Researcher: The target is a YNCE-like beta-propeller domain-containing protein from Weeksellaceae.

Target sequence: MDGKSMSVITIADGKVTDIPLGGIAPQVAVTRDDKFVFVSLYDTKEVIQYDLKNGQIIRIPLPGTAQGPIQLYATPDSKLLYVADQGELLGRPVSNEVYVIDIPNAKVISTIKVGKKAHGVVVSNDGKSVFVTNTIDNTVSVIDVASQKVIHTIPVGKGPNGISYWFETGGMP

Starting minibinder: MDDEEAVRRLIERFREEGYNVNLEPASPETAKKALELFRKVRDKKHGPVVFRDPKKGSAVGKINKDI

Predicted starting complex, target first:
């Protein structure tokens, strides 16, 4: 069961709720409206939606091209979820895709081609831009939320400050 | 030691151990409670950990190991 469940801990009293997910769960995202937790399942190639109010689970299958979903991030308005497909682990090919999930309908609505071995995903605070790190290409893809297309690909340096900086700031300062 | 510095040190320590720590926008006080709770369960809980504060109507963040 270890590594295939999520634990939800209430701050006030420390109560732990263990939620079996049925897959390897490397990353989670919480919506800003506090309604949902989304969990990537790397091996099963799906995203789990967990309803924080009633505990209901929806399993959202990813497209057949998925190789290993990893980091994911919801837009500030809690309407869209961006999911990076990394691949390479479990003997799978490297991926270069990002999936867009429509949160109200719990469905994948778009597949966006990015750089090799997509990993980190962050959405700007204004909700207009998504930044995706491509760890083989050493680039950041900038996705325009309105068009759901990559509008820039930015070279970044290798090392802890280049990619880490993009994650912490959500893009260029 | 104040809460902001205590939180920063704990986050750095957990990141050195390979954890992804994201507790924004939690206040330093809330983040400190979350990290103390995580320390108590980390040996038994190997999947993602999400912290909730229902009194404030929000989920406050997550700690997990990356693969």
């Amino acid at each position: 069961m270890d590594g295939k469940s999520m634990s939800v801990i209430t701050i006030a009293d420390g109560k732990v709720t263990d939620i079996p997910l049925g897959g390897i769960a490397p990353q989670v995202a919480v919506t800003r409206d506090d309604k949902f937790v989304f969990v990537s399942l790397y091996d099963t190639k799906e995203v789990i939606q967990y309803d924080l109010k009633n505990g209901q689970i929806i399993r959202i299958p990813l497209p057949g091209t998925a190789q290993g979903p990893i980091q994911l991030y919801a837009t500030p308005d809690s309407k869209l979820l961006y999911v990076a497909d990394q691949g390479e682990l479990l003997g799978r090919p490297v991926s270069n895709e990002v999936y867009v999930i429509d949160i109200p309908n719990a469905k994948v609505i778009s597949t966006i081609k990015v750089g090799k071995k997509a990993h980190g995903v962050v959405v700007s605070n204004d909700g207009k831009s998504v930044f995706v790190t491509n760890t083989i290409d050493n680039t950041v893809s900038v996705i325009d939320v309105a068009s759901q297309k990559v509008i820039h690909t930015i070279p970044v340096g290798k090392g802890p400050n280049g990619i880490s900086y993009w994650f912490e700031t959500g893009g260029m300062p | 030691m104040d809460d902001e510095e205590a939180v920063r040190r704990l986050i750095e320590r957990f990141r050195e151990e390979g954890y992804n720590v994201n507790l924004e926008p939690a206040s330093p006080e809330t983040a400190k409670k979350a990290l103390e709770l995580f320390r108590k369960v980390r040996d038994k809980k190997h999947g993602p950990v999400v912290f909730r504060d229902p009194k404030k109507g929000s989920a406050v963040g997550k700690i997990n190991k990356d693969i």

Modeller: All structures and binding outcomes here are computed, not measured, and may be mistaken.

Researcher: I can only afford variants that improve binding. Does the first trial, V50L+N64P, qualify?

Modeller: It doesn't; predicted binding falls far below the starting design's. Binder Val50, in strand 2, touches target Met6 and Val37 and pairs its backbone with target Ser7 and Ile9. Binder Asn64, in strand 3, hydrogen-bonds to the backbone of target Pro26. The variant has no reliable placement, so its contacts are unknown. Proline may disrupt strand 3, but either swap could be responsible.

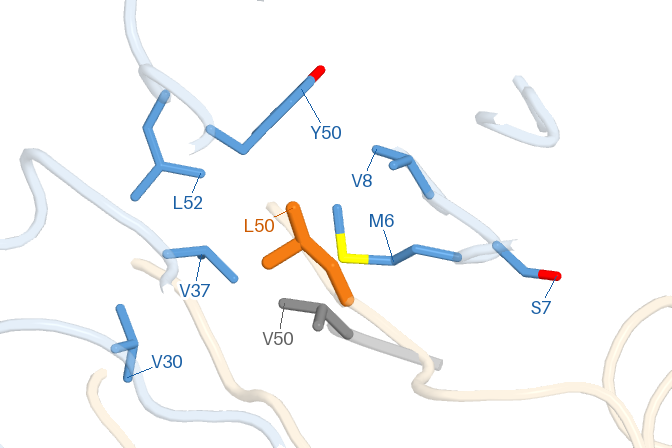
V50L near target Met6, Ser7 and Val37, with the old side chain gray, the new one orange and target residues blue. In every panel, a dashed line is a polar contact in that particular model; the text goes by what most predictions agree on, which may be fewer bonds.

Researcher: Is N20Q+F51Y a stronger or weaker binder than the starting design?

Modeller: Much weaker, by prediction. Binder Asn20, in strand 1, only grazes target Gln27, while binder Phe51, in strand 2, rests against target Ile9 and Ile11. No trustworthy bound structure emerges for the variant. Tyrosine's hydroxyl may be poorly suited to that greasy patch.

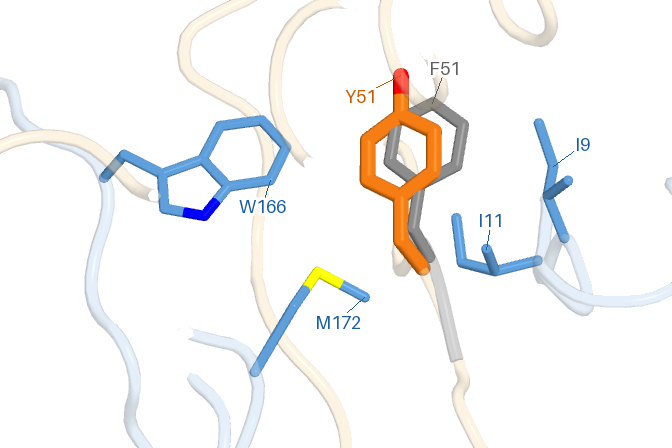
F51Y near target Ile9, Ile11, Trp166 and Met172.

Researcher: Does K33R+A59I make the binder less effective?

Modeller: No, it is predicted to be more effective and becomes the best design so far. In binder helix 2, Arg33 keeps lysine's contact with target Ile11 and adds hydrogen bonds to the backbone of target Ile11 and Ala12. In binder strand 3, Ile59 keeps alanine's contact with target Val30 and also reaches target Leu52. These gains apparently outweigh losing the salt bridge from binder Lys45 to target Asp18 and the hydrogen bond from binder Asp66 to target His119.

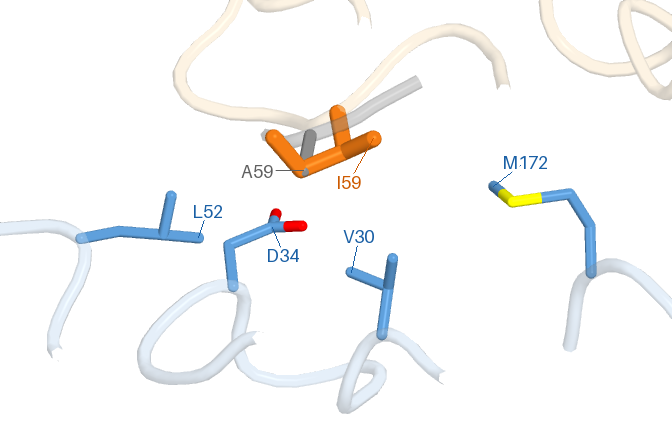
A59I near target Val30, Asp34 and Leu52.

Researcher: With those swaps kept, would R52V+N64L tighten or loosen the grip?

Modeller: Loosen it, in the model. Binder Val52, in strand 2, retains backbone pairing with target Ile9 and Ile11, but trades arginine's packing and hydrogen bond with target Leu52 for contacts with target Val8 and Thr10. Binder Leu64 touches target Gln27 and Val28 but lacks asparagine's hydrogen bonds to target Pro26 and Gln27. Binder Ile67 also leaves target Tyr42 and Leu89. Any of these losses could matter.

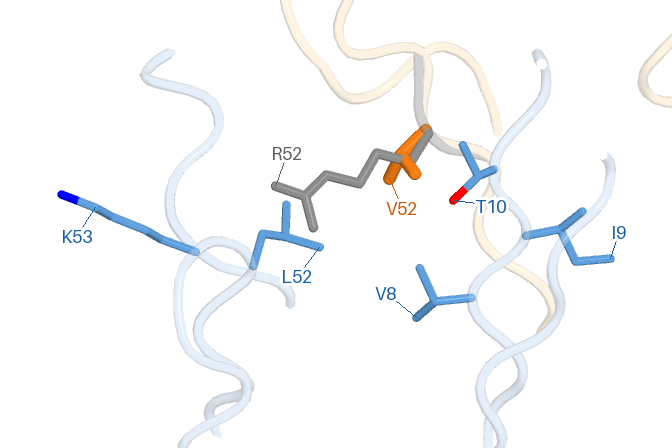
R52V near target Val8, Thr10 and Leu52.

Researcher: Can you tell me whether S58F+V60E damages the interface?

Modeller: Yes, binding is expected to suffer. Both sit in binder strand 3. Phe58 presses against target Asp34, which serine only brushes, while Glu60 loses valine's faint contact with target Ile11. A ring beside a carboxylate and a charge near a hydrophobic patch both seem poor matches.

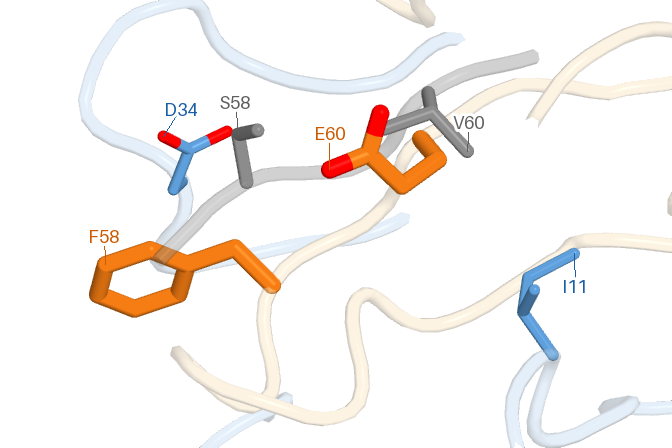
S58F+V60E near target Ile11 and Asp34.

Researcher: Does V50A+D66G qualify as an improvement?

Modeller: It doesn't; computed binding goes down. Binder Ala50 keeps the backbone pairing but touches target Val28 instead of Met6. In the binder's tail, Gly66 loses aspartate's hydrogen bond to target Gln27. The binder shifts, gaining salt bridges to target Asp18 and Asp34 while its Ile59 leaves target Leu52. Trimming both side chains may leave it less well seated.

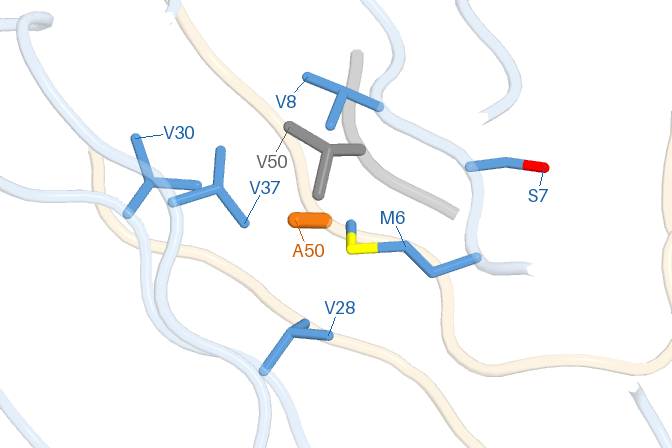
V50A near target Met6, Ser7 and Val28.

Researcher: Is R33Y+F51V stronger or weaker than the best design so far?

Modeller: Far weaker, as modelled. Binder Tyr33 still touches target Ile11 but lacks arginine's hydrogen bonds. Binder Val51 reaches target Ile11 but no longer Ile9, and binder Leu37 loses target Ile11. Thinner hydrophobic cover over those isoleucines is a plausible cause.

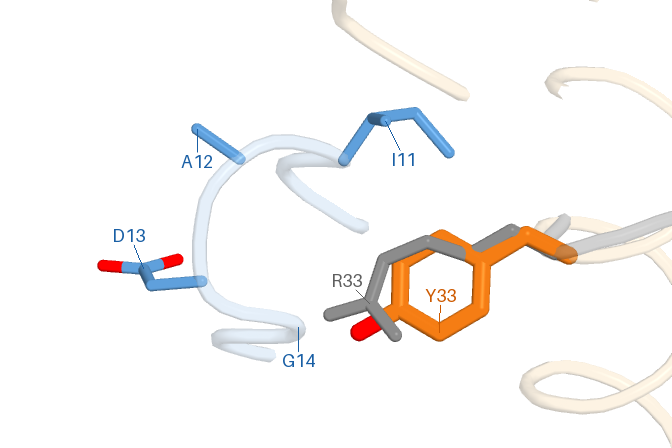
R33Y near target Ile11, Ala12 and Gly14.

Researcher: Does V49T+V50D leave the binder less effective?

Modeller: Yes, the prediction is much less effective binding. In binder strand 2, Val49 lies against target Ile9 and Val50 against target Met6. The variant cannot be placed with confidence. Burying polar groups there, especially a charged aspartate, is probably costly.

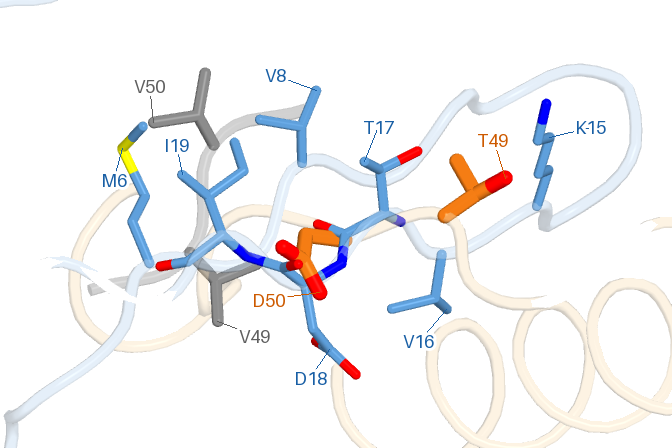
V49T+V50D laid onto the earlier design's pose, near target Met6, Val8 and Val16.

Researcher: Would Y19L+I67L tighten or loosen the hold?

Modeller: Loosen it, according to the prediction. Binder loop position 19 has no lasting target contact either way. At the binder's tip, Leu67 keeps target Pro26, Tyr42 and Leu89 but loses Ile70. The binder also moves, gaining some contacts while its Arg33 loses target Ala12 and its Ile59 loses target Val30. The cost may therefore be spread across the interface.

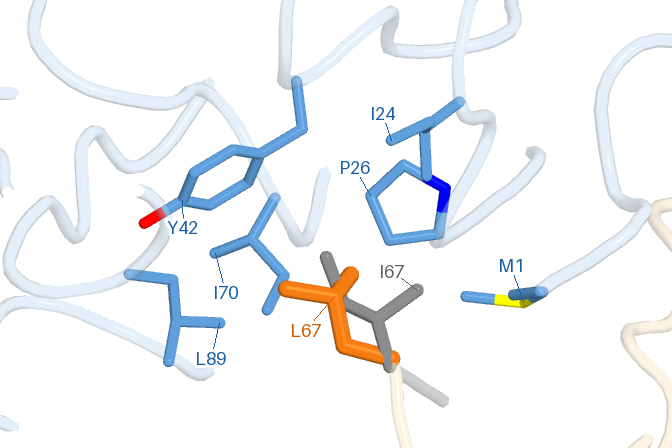
I67L near target Pro26, Tyr42, Ile70 and Leu89.

Researcher: Does Y19I+D66H harm the interface?

Modeller: Yes, predicted binding suffers. Binder position 19 again makes no stable contact, and binder His66 loses aspartate's hydrogen bond to target Gln27. Binder Lys45 regains its salt bridge to target Asp18, apparently without compensating. Aspartate may be the better acceptor at 66, though replacing binder Tyr19 could also affect the fold.

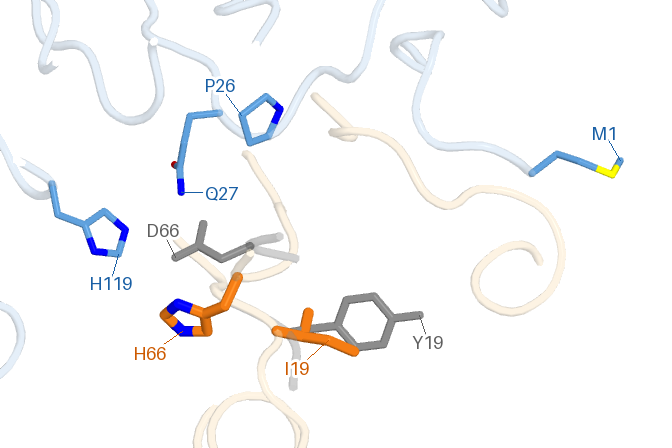
Y19I+D66H with target Pro26, Gln27 and His119.

Researcher: If I only pay for better binding, does H46N+I59L make the cut?

Modeller: It doesn't; modelled binding drops. Binder loop position 46 skims target Met1, Asp2 and Gly3 with either residue. Binder Leu59 keeps target Val30 and Leu52, adding target Val37 and a backbone hydrogen bond to target Asp34. The contacts don't explain the decline.

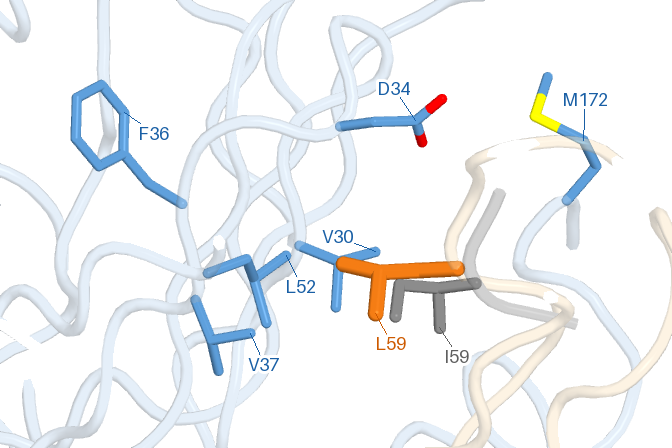
I59L near target Val30, Asp34, Val37 and Leu52.

Researcher: Is K45Y+I67W a stronger or weaker binder?

Modeller: Neither; it is predicted to be about on par and isn't kept. Binder loop residue 45 moves from target Asp2 to Val16 and Asp18. Binder Trp67 keeps target Tyr42 and Leu89 but exchanges Pro26 and Ile70 for Ile24. The rings seem to redistribute packing without improving it.

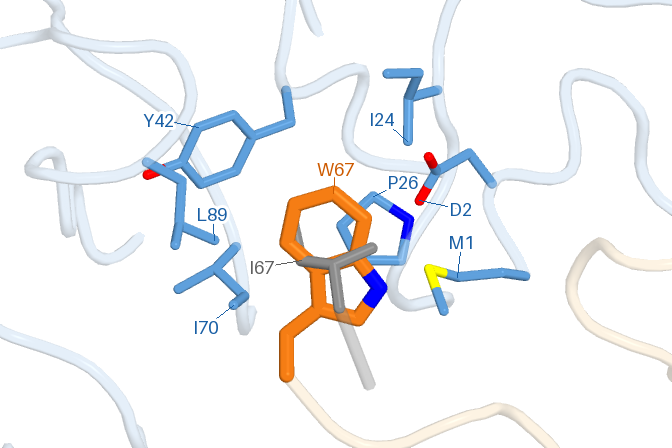
I67W near target Ile24, Tyr42 and Leu89.

Researcher: Does H46P+R52F make binding less effective?

Modeller: No, more effective in the model, so this becomes the best design so far. Binder Pro46 settles against target Gly3, which histidine only grazes. Binder Phe52 loses arginine's hydrogen bond to target Leu52 but keeps the packing there and the strand pairing. Binder Lys45 recovers its salt bridge to target Asp18, and binder Asp53 meets target Ile11. Proline may steady the loop, and a ring may suit the target's leucine.

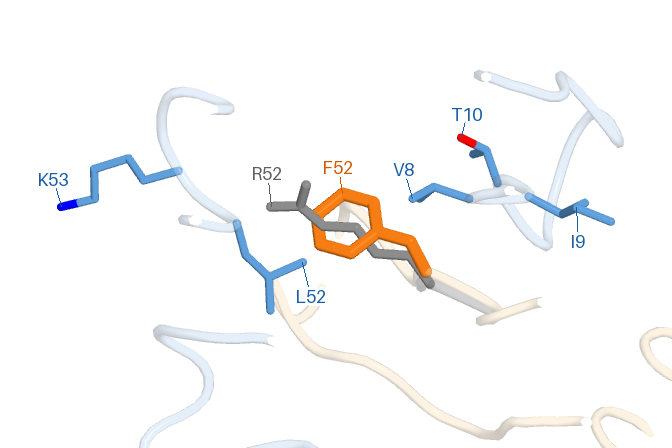
R52F near target Val8, Ile9 and Leu52.

Researcher: From there, would F52R+D53S tighten or loosen the grip?

Modeller: The predicted grip loosens. Binder Arg52 restores the hydrogen bond to target Leu52 and touches target Val8, but neighbouring binder Ser53 loses aspartate's contact with target Ile11. Binder Pro54 slides from target Thr10 to Ala12. This fits a preference for an aromatic at binder position 52, though D53S could also explain it.

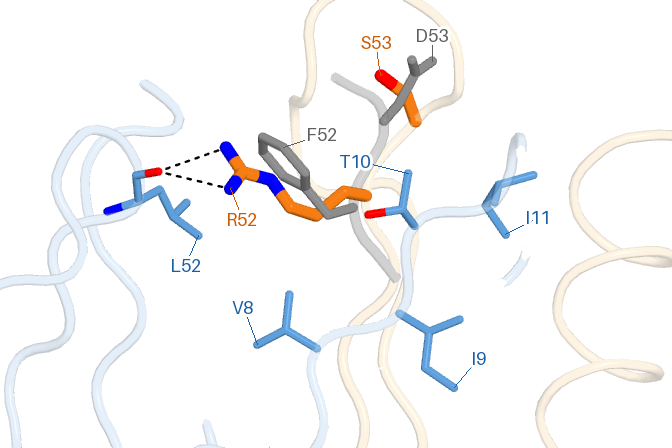
F52R+D53S near target Val8, Ile11 and Leu52.

Researcher: Can you say whether P46N+I59P damages the interface?

Modeller: Yes, binding is expected to weaken. Binder Asn46 only brushes target Gly3. Binder Pro59 keeps target Val30 and Leu52 but exchanges Val37 for Asp34, and contacts elsewhere rearrange. Proline restricts the backbone and lacks an amide hydrogen, so it may distort strand 3.

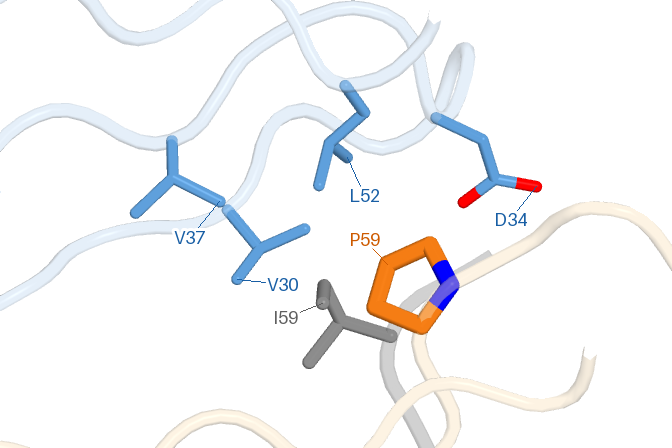
I59P near target Val30, Asp34, Val37 and Leu52.

Researcher: Does F52W+S58R earn a place in a budget reserved for gains?

Modeller: It doesn't; computed binding is flat, so neither swap stays. Binder Trp52 keeps phenylalanine's contacts and adds target Val8. Binder Arg58 adds a salt bridge to target Asp34, which serine merely touches. However, binder Val50 trades target Met6 and Val8 for Val37, perhaps offsetting the gains.

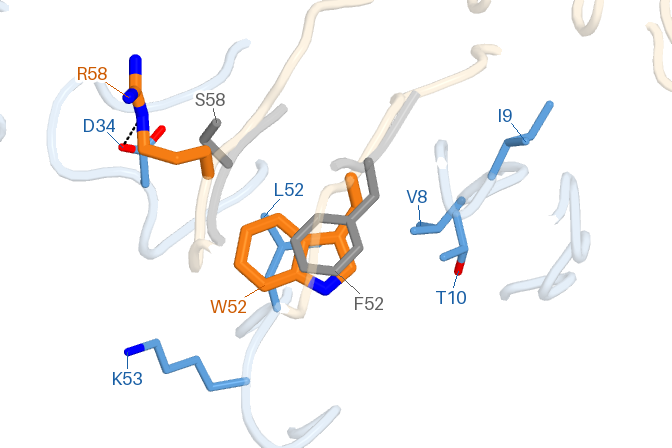
F52W+S58R near target Val8, Asp34 and Leu52.

Researcher: Is R33I+P46N stronger or weaker than the best design so far?

Modeller: Neither; predicted binding is about level, and the variant is set aside. Binder Ile33 touches target Ile11 without arginine's hydrogen bonds, and binder Asn46 leaves target Gly3 to graze Asp2. Those bonds and binder Pro46 thus seem dispensable here, which points toward I59P as the trouble in P46N+I59P.

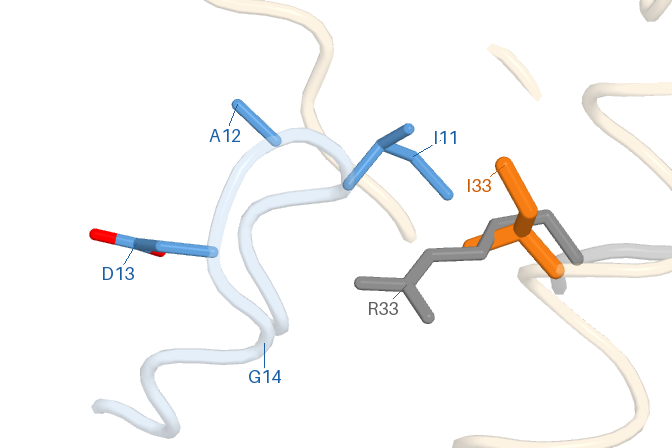
R33I near target Ile11 and Ala12.

Researcher: Does E24D+N64T render the binder less effective?

Modeller: No, it is computed to be more effective, and both swaps are kept. Binder loop position 24 has no persistent target contact before or after. Binder Thr64 keeps asparagine's hydrogen bond and packing with target Gln27 but drops the bond to target Pro26. Binder Asp66 gains a hydrogen bond to target His119, and binder Ile67 exchanges target Ile70 for Ile24. Threonine favors strands and may position the tail better, though its effect isn't isolated.

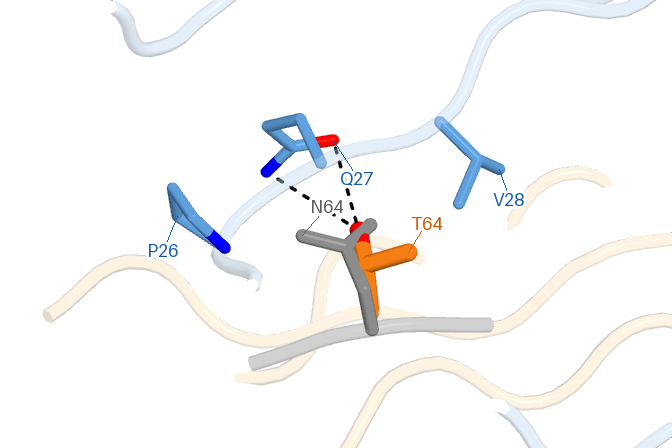
N64T near target Pro26, Gln27 and Val28.

Researcher: Would D24L+V50L tighten or loosen that design's hold?

Modeller: Loosen it, by prediction. Binder position 24 still has no lasting contact. Binder Leu50 keeps valine's backbone pairing and contacts with target Met6 and Val8, adding target Val28 and Val37. The contacts alone don't explain the loss; valine's branched shape may suit the strand better.

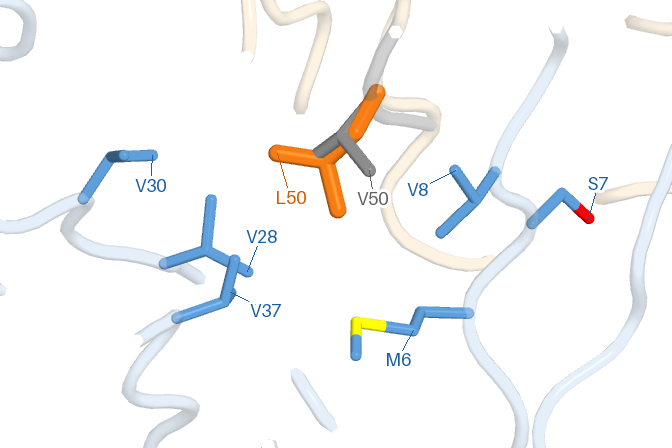
V50L near target Met6, Val8, Val28 and Val37.

Researcher: Which design comes out best overall?

Modeller: The one carrying E24D+K33R+H46P+R52F+A59I+N64T. It is predicted to bind far better than the start, with a confidently modelled interface.

Final sequence: MDDEEAVRRLIERFREEGYNVNLDPASPETAKRALELFRKVRDKKPGPVVFFDPKKGSIVGKITKDI

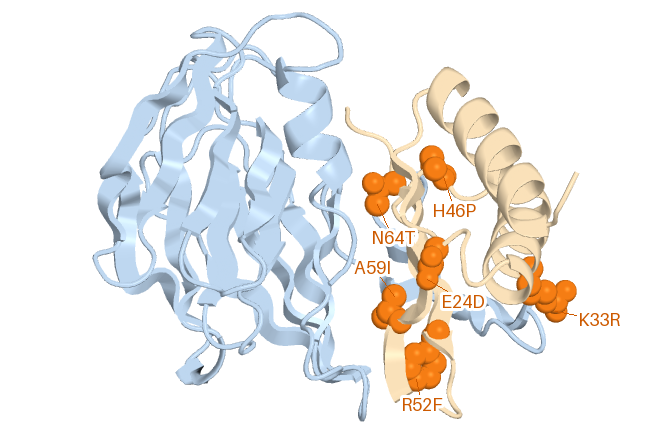
The whole final complex, with the target pale blue, the binder pale orange and side chains that differ from the start as orange spheres.

Researcher: What does this target want from a binder?

Modeller: The predictions favor a strand whose backbone pairs with target Ser7, Ile9 and Ile11, surrounded by hydrophobic side chains. Binder Leu37, Val49 and Phe51 cover target Ile9, binder Val50 meets target Met6 and Val8, and an aromatic at binder position 52 meets target Leu52. Binder Ile59 fits against target Val30, Val37 and Leu52. Arginine at binder position 33 covers target Ile11, though isoleucine seems tolerated.

Toward the binder's tail, they favor polar Thr64 and Asp66 facing target Gln27 and His119, then a hydrophobic residue such as Ile67 against target Tyr42 and Leu89.

They disfavor variants that replace binder Val50 or Phe51, put proline in strand 3, or remove the polar contacts of binder positions 64 and 66. Since swaps come in pairs, each preference is an inference, and extra contacts alone don't ensure better predicted binding.